# Shaping a nanobody against an HMA domain

An aspartate stands out on the target's surface, a negative charge at the edge of an alanine-rich helical face. The target is an HMA domain-containing protein from Actinomycetes, and the binder is a nanobody. All structures and binding effects here are computed predictions, presumably reasonable guesses, and none is measured.

Target sequence: MGTIEYTVTGMTCTSCERHVRDEIGRIAGVTGVKVDHRTGRLAVTADAASGAADVNAVDFDAAVLAAVDEAGYSAARS

Starting nanobody: QVQLQESGGGLVQAGGSLRLSCAASGNIADLLLVGWYRQAPGKEREFVAAISRKGRLFYADSVKGRFTISRDNAKNTVYLQMNSLKPEDTAVYYCASIVTGYWGQGTQVTVSS

A model of the two together, with the target as the first chain:
Amino acid sequence: MGTIEYTVTGMTCTSCERHVRDEIGRIAGVTGVKVDHRTGRLAVTADAASGAADVNAVDFDAAVLAAVDEAGYSAARS
Amino acid sequence: QVQLQESGGGLVQAGGSLRLSCAASGNIADLLLVGWYRQAPGKEREFVAAISRKGRLFYADSVKGRFTISRDNAKNTVYLQMNSLKPEDTAVYYCASIVTGYWGQGTQVTVSS
Repeated sequence: MGTIEYTVTGMTCTSCERHVRDEIGRIAGVTGVKVDHRTGRLAVTADAASGAADVNAVDFDAAVLAAVDEAGYSAARS
Repeated sequence: QVQLQESGGGLVQAGGSLRLSCAASGNIADLLLVGWYRQAPGKEREFVAAISRKGRLFYADSVKGRFTISRDNAKNTVYLQMNSLKPEDTAVYYCASIVTGYWGQGTQVTVSS
């Protein structure tokens, strides 16, 4: 239901975006990912029916930040 | 497919401590985010703490400063050290692979006043 925005540092190319999308796409309940290496913007859309999309959910933020870390970059909530 | 098994729960007086363990059937170091949730009767599941594959730590505000999550890769286990326990911490505690949505069966923690 909701879209949460993050700022990602360390991305330099379009293949970086693909790595971020791939890792975040594995998170249960994620239905959309928009990432732009030029601006560092990351928008993650999640399905409220799964319970993953609470904009204040610490565990959802933890999953996103862990996924970005795994892709090789760093994220913070915008 | 990773199976998770919790242990270490029990009855403890307020102010006391417990350490919960979460043993994995697969390599726990391969899990992107492993952590703990808890659920008290009649309430919704509440996130408690998590540790990422790269060692980043996450805590719910209600447990910060009292609970510590850690991982021992040699023992293939994640721990939750719970100090300064309160009756409000009474719940079934579940170990979870948070990104994939897999859960253990749970271990009961009861904190008496």

Numbering is sequential along each chain, without an antibody scheme. That aspartate, the target's Asp59, meets the binder's framework residues Tyr37 and Phe47. Each mutant is built on and compared with the reference, the best design so far.

## 1. L33G and V99P

Q: The binder's Leu33 (CDR1) touches the target's Ala62 and Ala63, and its Val99 (CDR3) touches Ile27 and Ala63. Would L33G with V99P change predicted binding?

A: Yes, it becomes far weaker, and no reliable pose emerges. Glycine removes a hydrophobic side chain and proline restricts the backbone, so either could be responsible.

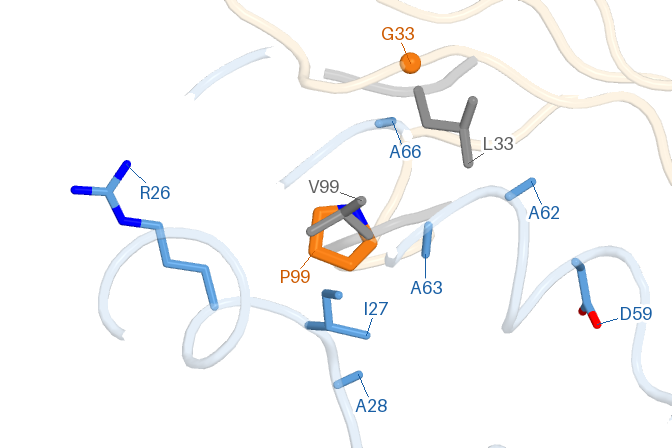
L33G and V99P overlaid on the reference pose near Ile27, Ala62 and Ala63, with old side chains gray, new ones orange and target residues blue. Throughout, dashed lines are the polar contacts of just the one model drawn; only those that persist from model to model count as bonds in the text.

## 2. G101K

Q: Gly101 in CDR3 makes no lasting target contact. Where does the G101K mutant land in predicted binding?

A: Above the reference, which it replaces. Lys101 reaches the target's Ala28 and forms a salt bridge with Asp59, while the binder's Lys54 gains contact with Glu70. Pairing opposite charges plausibly explains the gain.

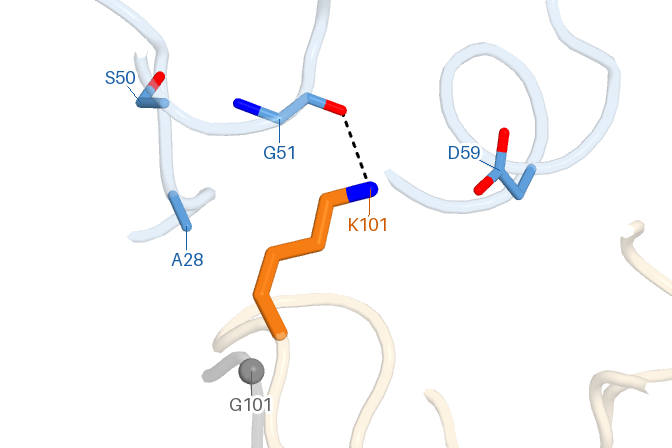
G101K with the target's Ala28 and Asp59.

## 3. R56M

Q: Arg56 in CDR2 lies against the target's Leu65 and forms a salt bridge with Asp69. Is R56M bad news for predicted binding?

A: No, it is good news, and this becomes the reference. Met56 gives up the bridge but touches both residues. A flexible, nonpolar chain may suit Leu65 well enough to outweigh the lost charge pair.

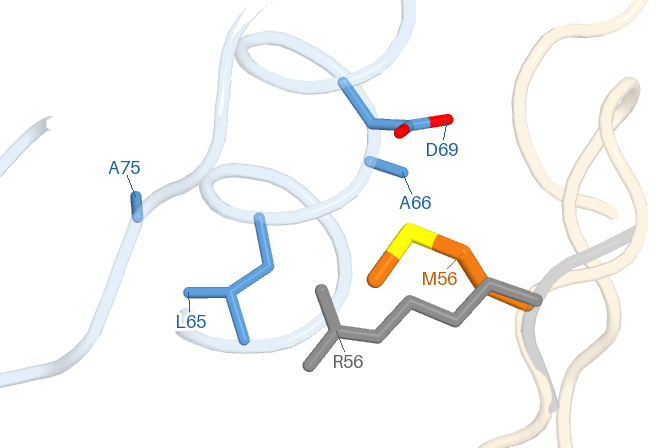
R56M with the target's Leu65 and Asp69.

## 4. V99T

Q: The binder's Val99 touches the target's Ile27 and Ala63 and shares a backbone hydrogen bond with Ala28. How would V99T change modelled engagement?

A: It is essentially unchanged, and the reference stays. Thr99 keeps the backbone bond and Ala63, although the Ile27 contact and Lys101's salt bridge drop out. Threonine's valine-like shape probably makes it acceptable.

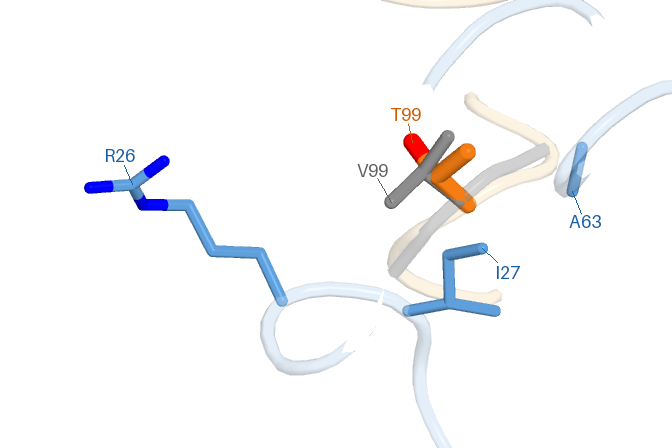
V99T with the target's Ile27 and Ala63.

## 5. L32T and F58Y

Q: The binder's Leu32 (CDR1) covers the target's Ala66, Ala67 and Glu70, and its Phe58 (CDR2) covers Ala62 and Leu65. Is predicted binding preserved with L32T and F58Y?

A: No, it is greatly reduced. Thr32 has no stable contact, and Tyr58 keeps Leu65 but trades Ala62 for a hydrogen bond to Ala66's backbone. Met56 also loses Leu65, and Lys101 its salt bridge. The new bond apparently cannot repay these losses, which neither edit can be assigned alone.

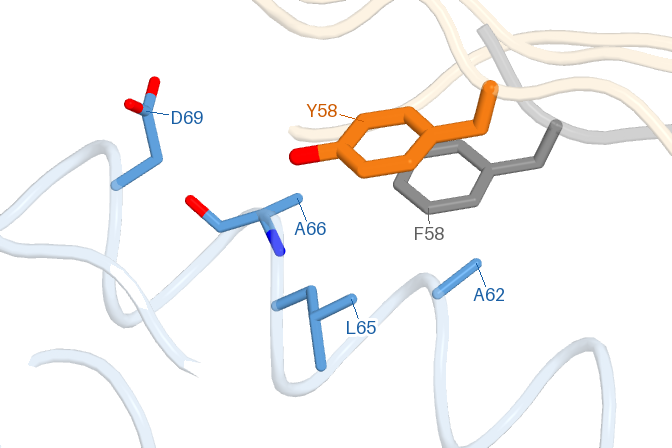
F58Y with the target's Ala62, Leu65 and Ala66.

## 6. I28L

Q: The binder's Ile28, in CDR1, has no steady contact with the target. Is the binder improved by I28L?

A: It appears not; predicted binding barely changes. Leu28 also stays clear of the target, so this conservative swap probably has little to act on.

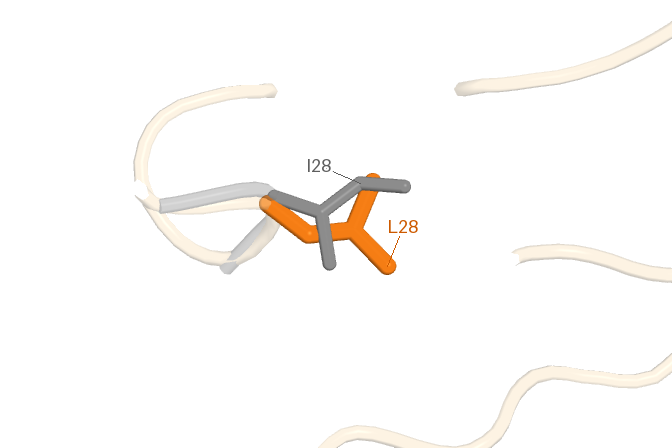
I28L, with no target residue close enough to draw.

## 7. L32N and V99T

Q: The binder's Leu32 touches the target's Ala66, Ala67 and Glu70, while Val99 meets Ile27, Ala28 and Ala63. Would L32N with V99T alter predicted binding?

A: No, not appreciably, so neither is kept. Asn32 touches only Ala66 but hydrogen-bonds to its backbone, perhaps offsetting the smaller contact area. Thr99 retains Ile27 and the backbone bond with Ala28.

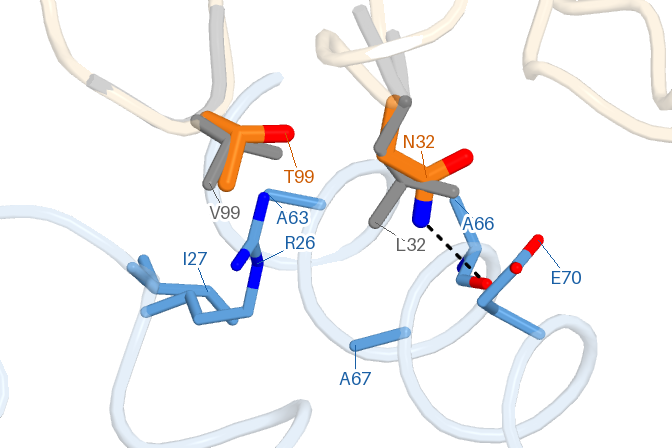
L32N and V99T with the target's Ile27, Ala63 and Ala66.

## 8. Y59G

Q: Tyr59 in CDR2 makes no persistent target contact. Where does the Y59G mutant land in the predictions?

A: On par with the reference. Gly59 makes no contact either, suggesting that the ring contributes little to this interface.

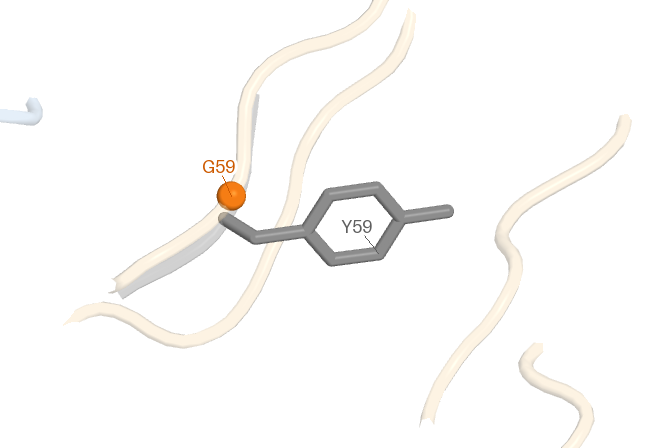
Y59G, with no target residue near enough to show.

## 9. L33F

Q: The binder's Leu33 now rests on the target's Ala62, Ala63 and Ala66. Is L33F bad news for predicted binding?

A: Yes, very bad news: the mutant finds no dependable pose. Alanines let a partner approach the helix closely, and the space that fits leucine may be too tight for a rigid ring.

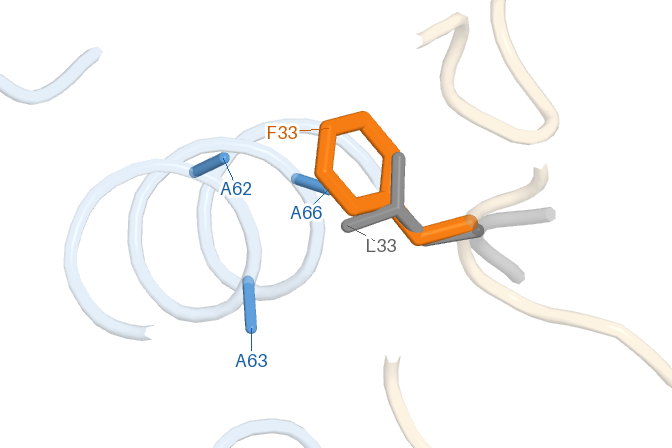
L33F with the target's Ala62, Ala63 and Ala66.

## 10. R53H and F58Y

Q: Arg53 in CDR2 forms a salt bridge with the target's Glu70, and the binder's Phe58 touches Ala62 and Leu65. How would R53H with F58Y change modelled engagement?

A: They weaken it sharply, leaving the pose uncertain. Histidine, shorter and mostly neutral, is unlikely to sustain the bridge. F58Y has now featured in two steep drops, but never by itself.

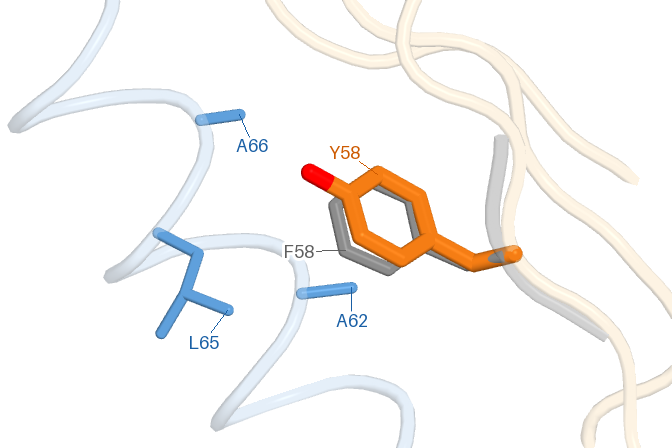
F58Y overlaid on the reference pose, beside the target's Ala62 and Leu65.

## 11. K54P

Q: Lys54 in CDR2 touches the target's Asp69 and Glu70 and hydrogen-bonds to Asp69's backbone. Is predicted binding preserved with K54P?

A: No, it falls steeply. Pro54 still touches Asp69 but loses the hydrogen bond and Glu70. Proline has no positive charge or hydrogen-bond donor, and it may also distort the loop.

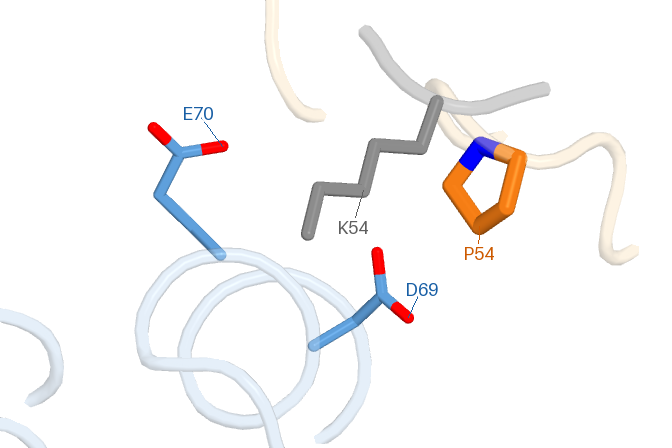
K54P with the target's Asp69 and Glu70.

## 12. F58W and V99Y

Q: The binder's Phe58 sits on the target's Ala62 and Leu65, and Val99 meets Ile27, Ala28 and Ala63. Do F58W and V99Y improve the binder?

A: It appears not; predicted binding worsens. Tyr99 adds contacts with Arg26 and Ala67 and hydrogen bonds to the backbones of Ala63 and Ala67, while Trp58 trades Leu65 for Ala66. However, the binder's Leu32 loses Ala66 and Ala67, and Arg53 no longer lies against Glu70. Together the larger rings seem to displace their neighbours.

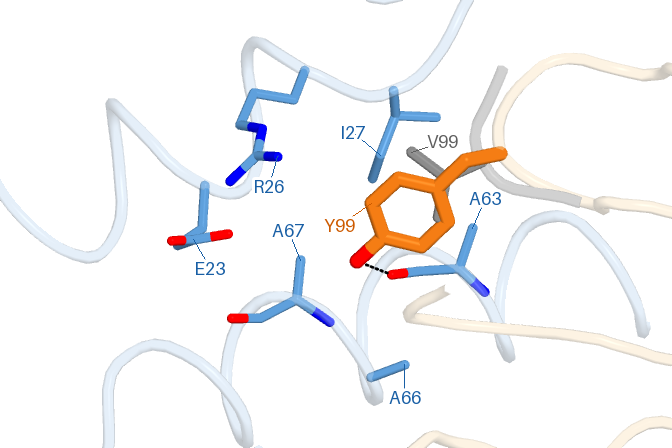
V99Y with the target's Arg26, Ile27, Ala63 and Ala67.

## 13. M56R and K101N

Q: The binder's Met56 touches the target's Leu65 and Asp69, and Lys101 pairs with Asp59. Would M56R with K101N make predicted binding any different?

A: Yes, far weaker. Arg56 touches Leu65 without regaining its salt bridge, and neutral Asn101 loses steady contact. Each edit removes an earlier gain, so both probably contribute.

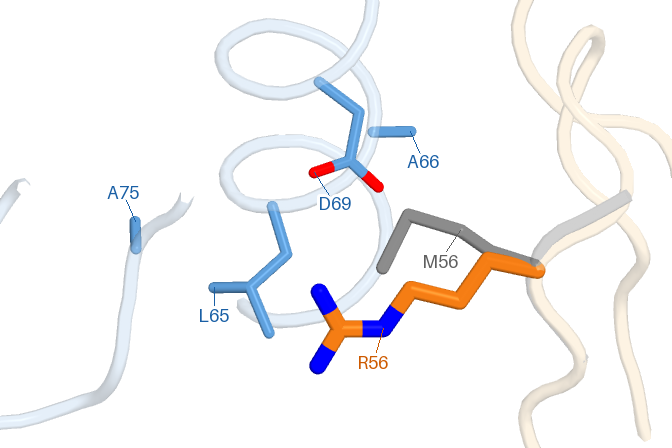
M56R with the target's Leu65 and Asp69.

## 14. L32Y

Q: The binder's Leu32 spans the target's Ala66, Ala67 and Glu70. Where does the L32Y mutant land in predicted binding?

A: Below the reference. Tyr32 touches the same residues, and the binder's Asp30 gains a salt bridge with the target's Arg26, but Arg53 loses its close fit against Glu70. The ring's bulk may shift the neighbouring loop.

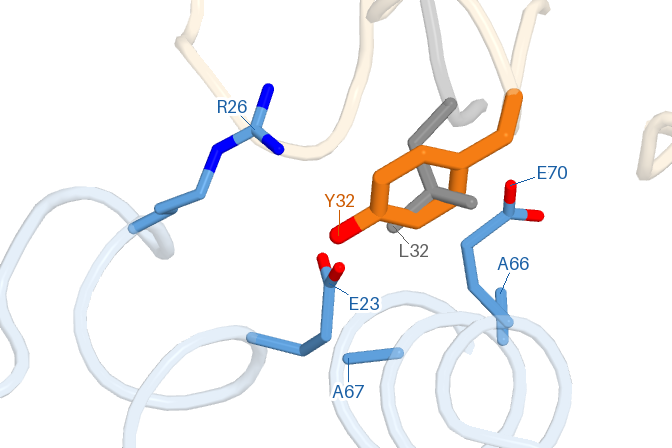
L32Y with the target's Arg26, Ala66, Ala67 and Glu70.

## 15. S52T

Q: Ser52 in CDR2 only grazes the target's Ala66. Is S52T bad news for modelled binding?

A: Yes, and by a wide margin. Thr52 makes fuller contact with Ala66, so the contacts alone do not explain the drop. The added methyl group may crowd a tight spot.

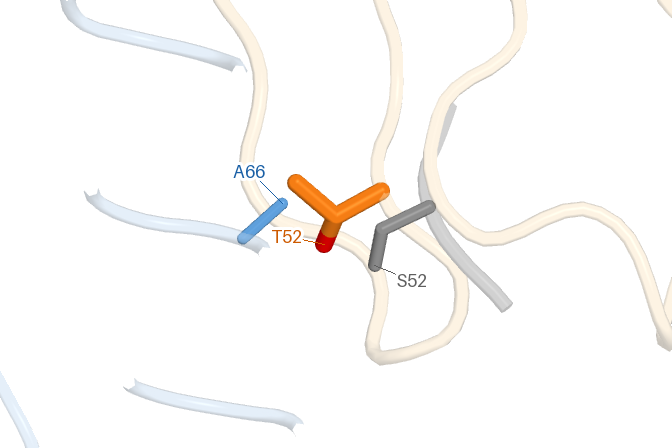
S52T with the target's Ala66.

## 16. F58E and T100R

Q: The binder's Phe58 covers the target's Ala62 and Leu65, and Thr100 (CDR3) brushes Ala28. How would F58E with T100R change predicted engagement?

A: They weaken it greatly. Glu58 touches Val58 and Ala62 of the target but loses Leu65. Arg100 only skims Arg26 and Ala28, and the binder's Met56 picks up Ala66. A charge on the nonpolar patch is a likely cost, though Arg100 may also repel Arg26.

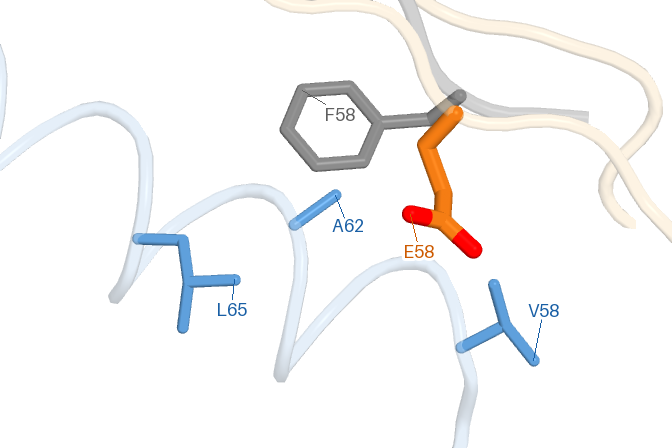
F58E with the target's Val58, Ala62 and Leu65.

## 17. V99T and T100M

Q: The binder's Val99 meets the target's Ile27, Ala28 and Ala63, while Thr100 brushes Ala28. Is predicted binding preserved with V99T and T100M?

A: It is preserved and improved, making this the reference. Thr99 keeps Ile27 and the backbone bond with Ala28, which Met100 only grazes. V99T alone was neutral, pointing to Met100 or the combination, but the contacts offer no clear reason.

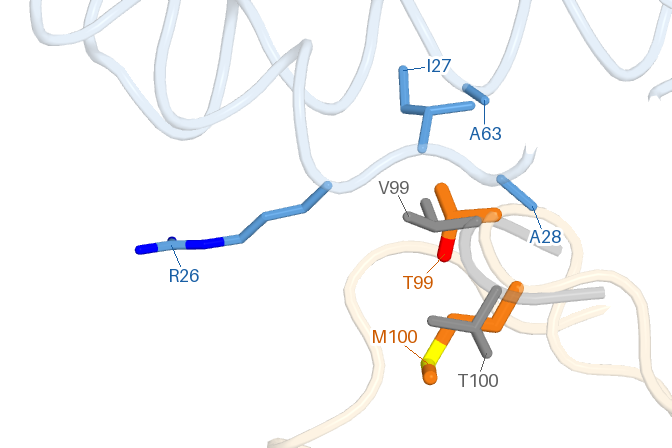
V99T and T100M with the target's Ile27, Ala28 and Ala63.

## 18. Y59F

Q: The binder's Tyr59 still lacks a steady target contact. Is the binder improved by Y59F?

A: It appears not; predicted binding stays about level. Phe59 makes only glancing contact with the target's Val58. As with glycine here, the position seems peripheral.

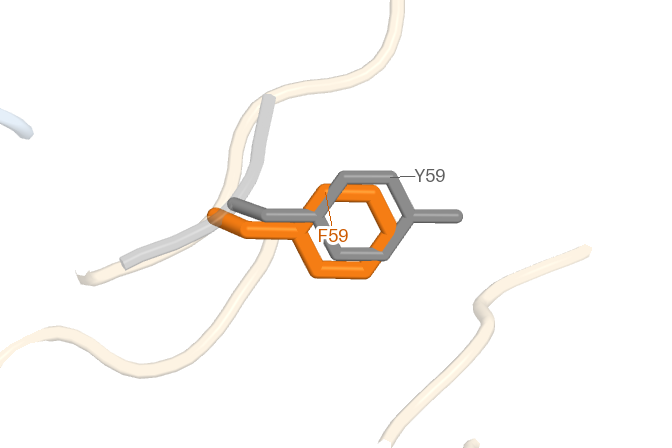
Y59F, with no target residue within drawing range.

## 19. L32N and G55L

Q: The binder's Leu32 touches the target's Ala66, Ala67 and Glu70, while Gly55 (CDR2) has no lasting contact. Would L32N with G55L change predicted binding?

A: Yes, it becomes weaker. Asn32 again touches Ala66 and bonds to its backbone, and Leu55 stays off the target. Asn32 was tolerated in mutant 7, so losing glycine's flexibility is a plausible cause, although the background differs.

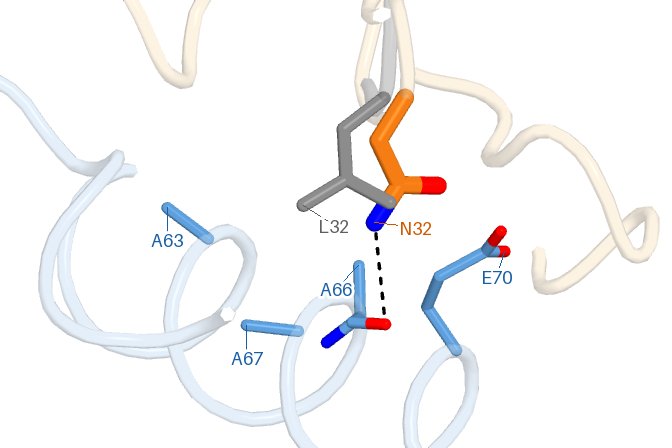
L32N with the target's Ala66, Ala67 and Glu70.

## What this target wants

The best design is mutant 17, which carries R56M, V99T, T100M and G101K. It has a confidently modelled interface and is predicted to bind far better than the starting nanobody.

Final sequence: QVQLQESGGGLVQAGGSLRLSCAASGNIADLLLVGWYRQAPGKEREFVAAISRKGMLFYADSVKGRFTISRDNAKNTVYLQMNSLKPEDTAVYYCASITMKYWGQGTQVTVSS

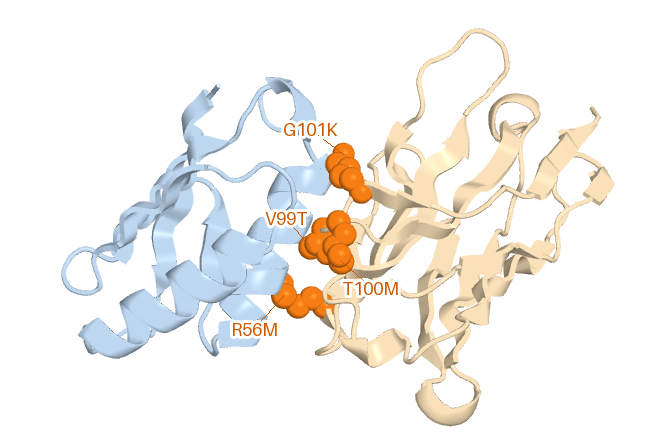
The final complex, with the target pale blue, the binder pale orange and side chains changed from the start as orange spheres.

The predictions favor a closely fitted nonpolar core: the binder's Leu32 and Leu33 over the target's helical alanines, with Phe58 and Met56 around Leu65. At the acidic edges they favor long, positive side chains, with Arg53 and Lys54 facing Glu70 and Asp69, and Lys101 joining Tyr37 and Phe47 at Asp59. Binder position 99 suits a small branched residue whose backbone bonds to the target's Ala28, and the best design pairs threonine there with Met100.

They disfavor aromatic rings at binder positions 32 and 33, threonine at 52 and proline at 54. Every mutant replacing Phe58 also fares worse, though always alongside another edit. Extra contacts and salt bridges appear to help only when the surrounding fit survives.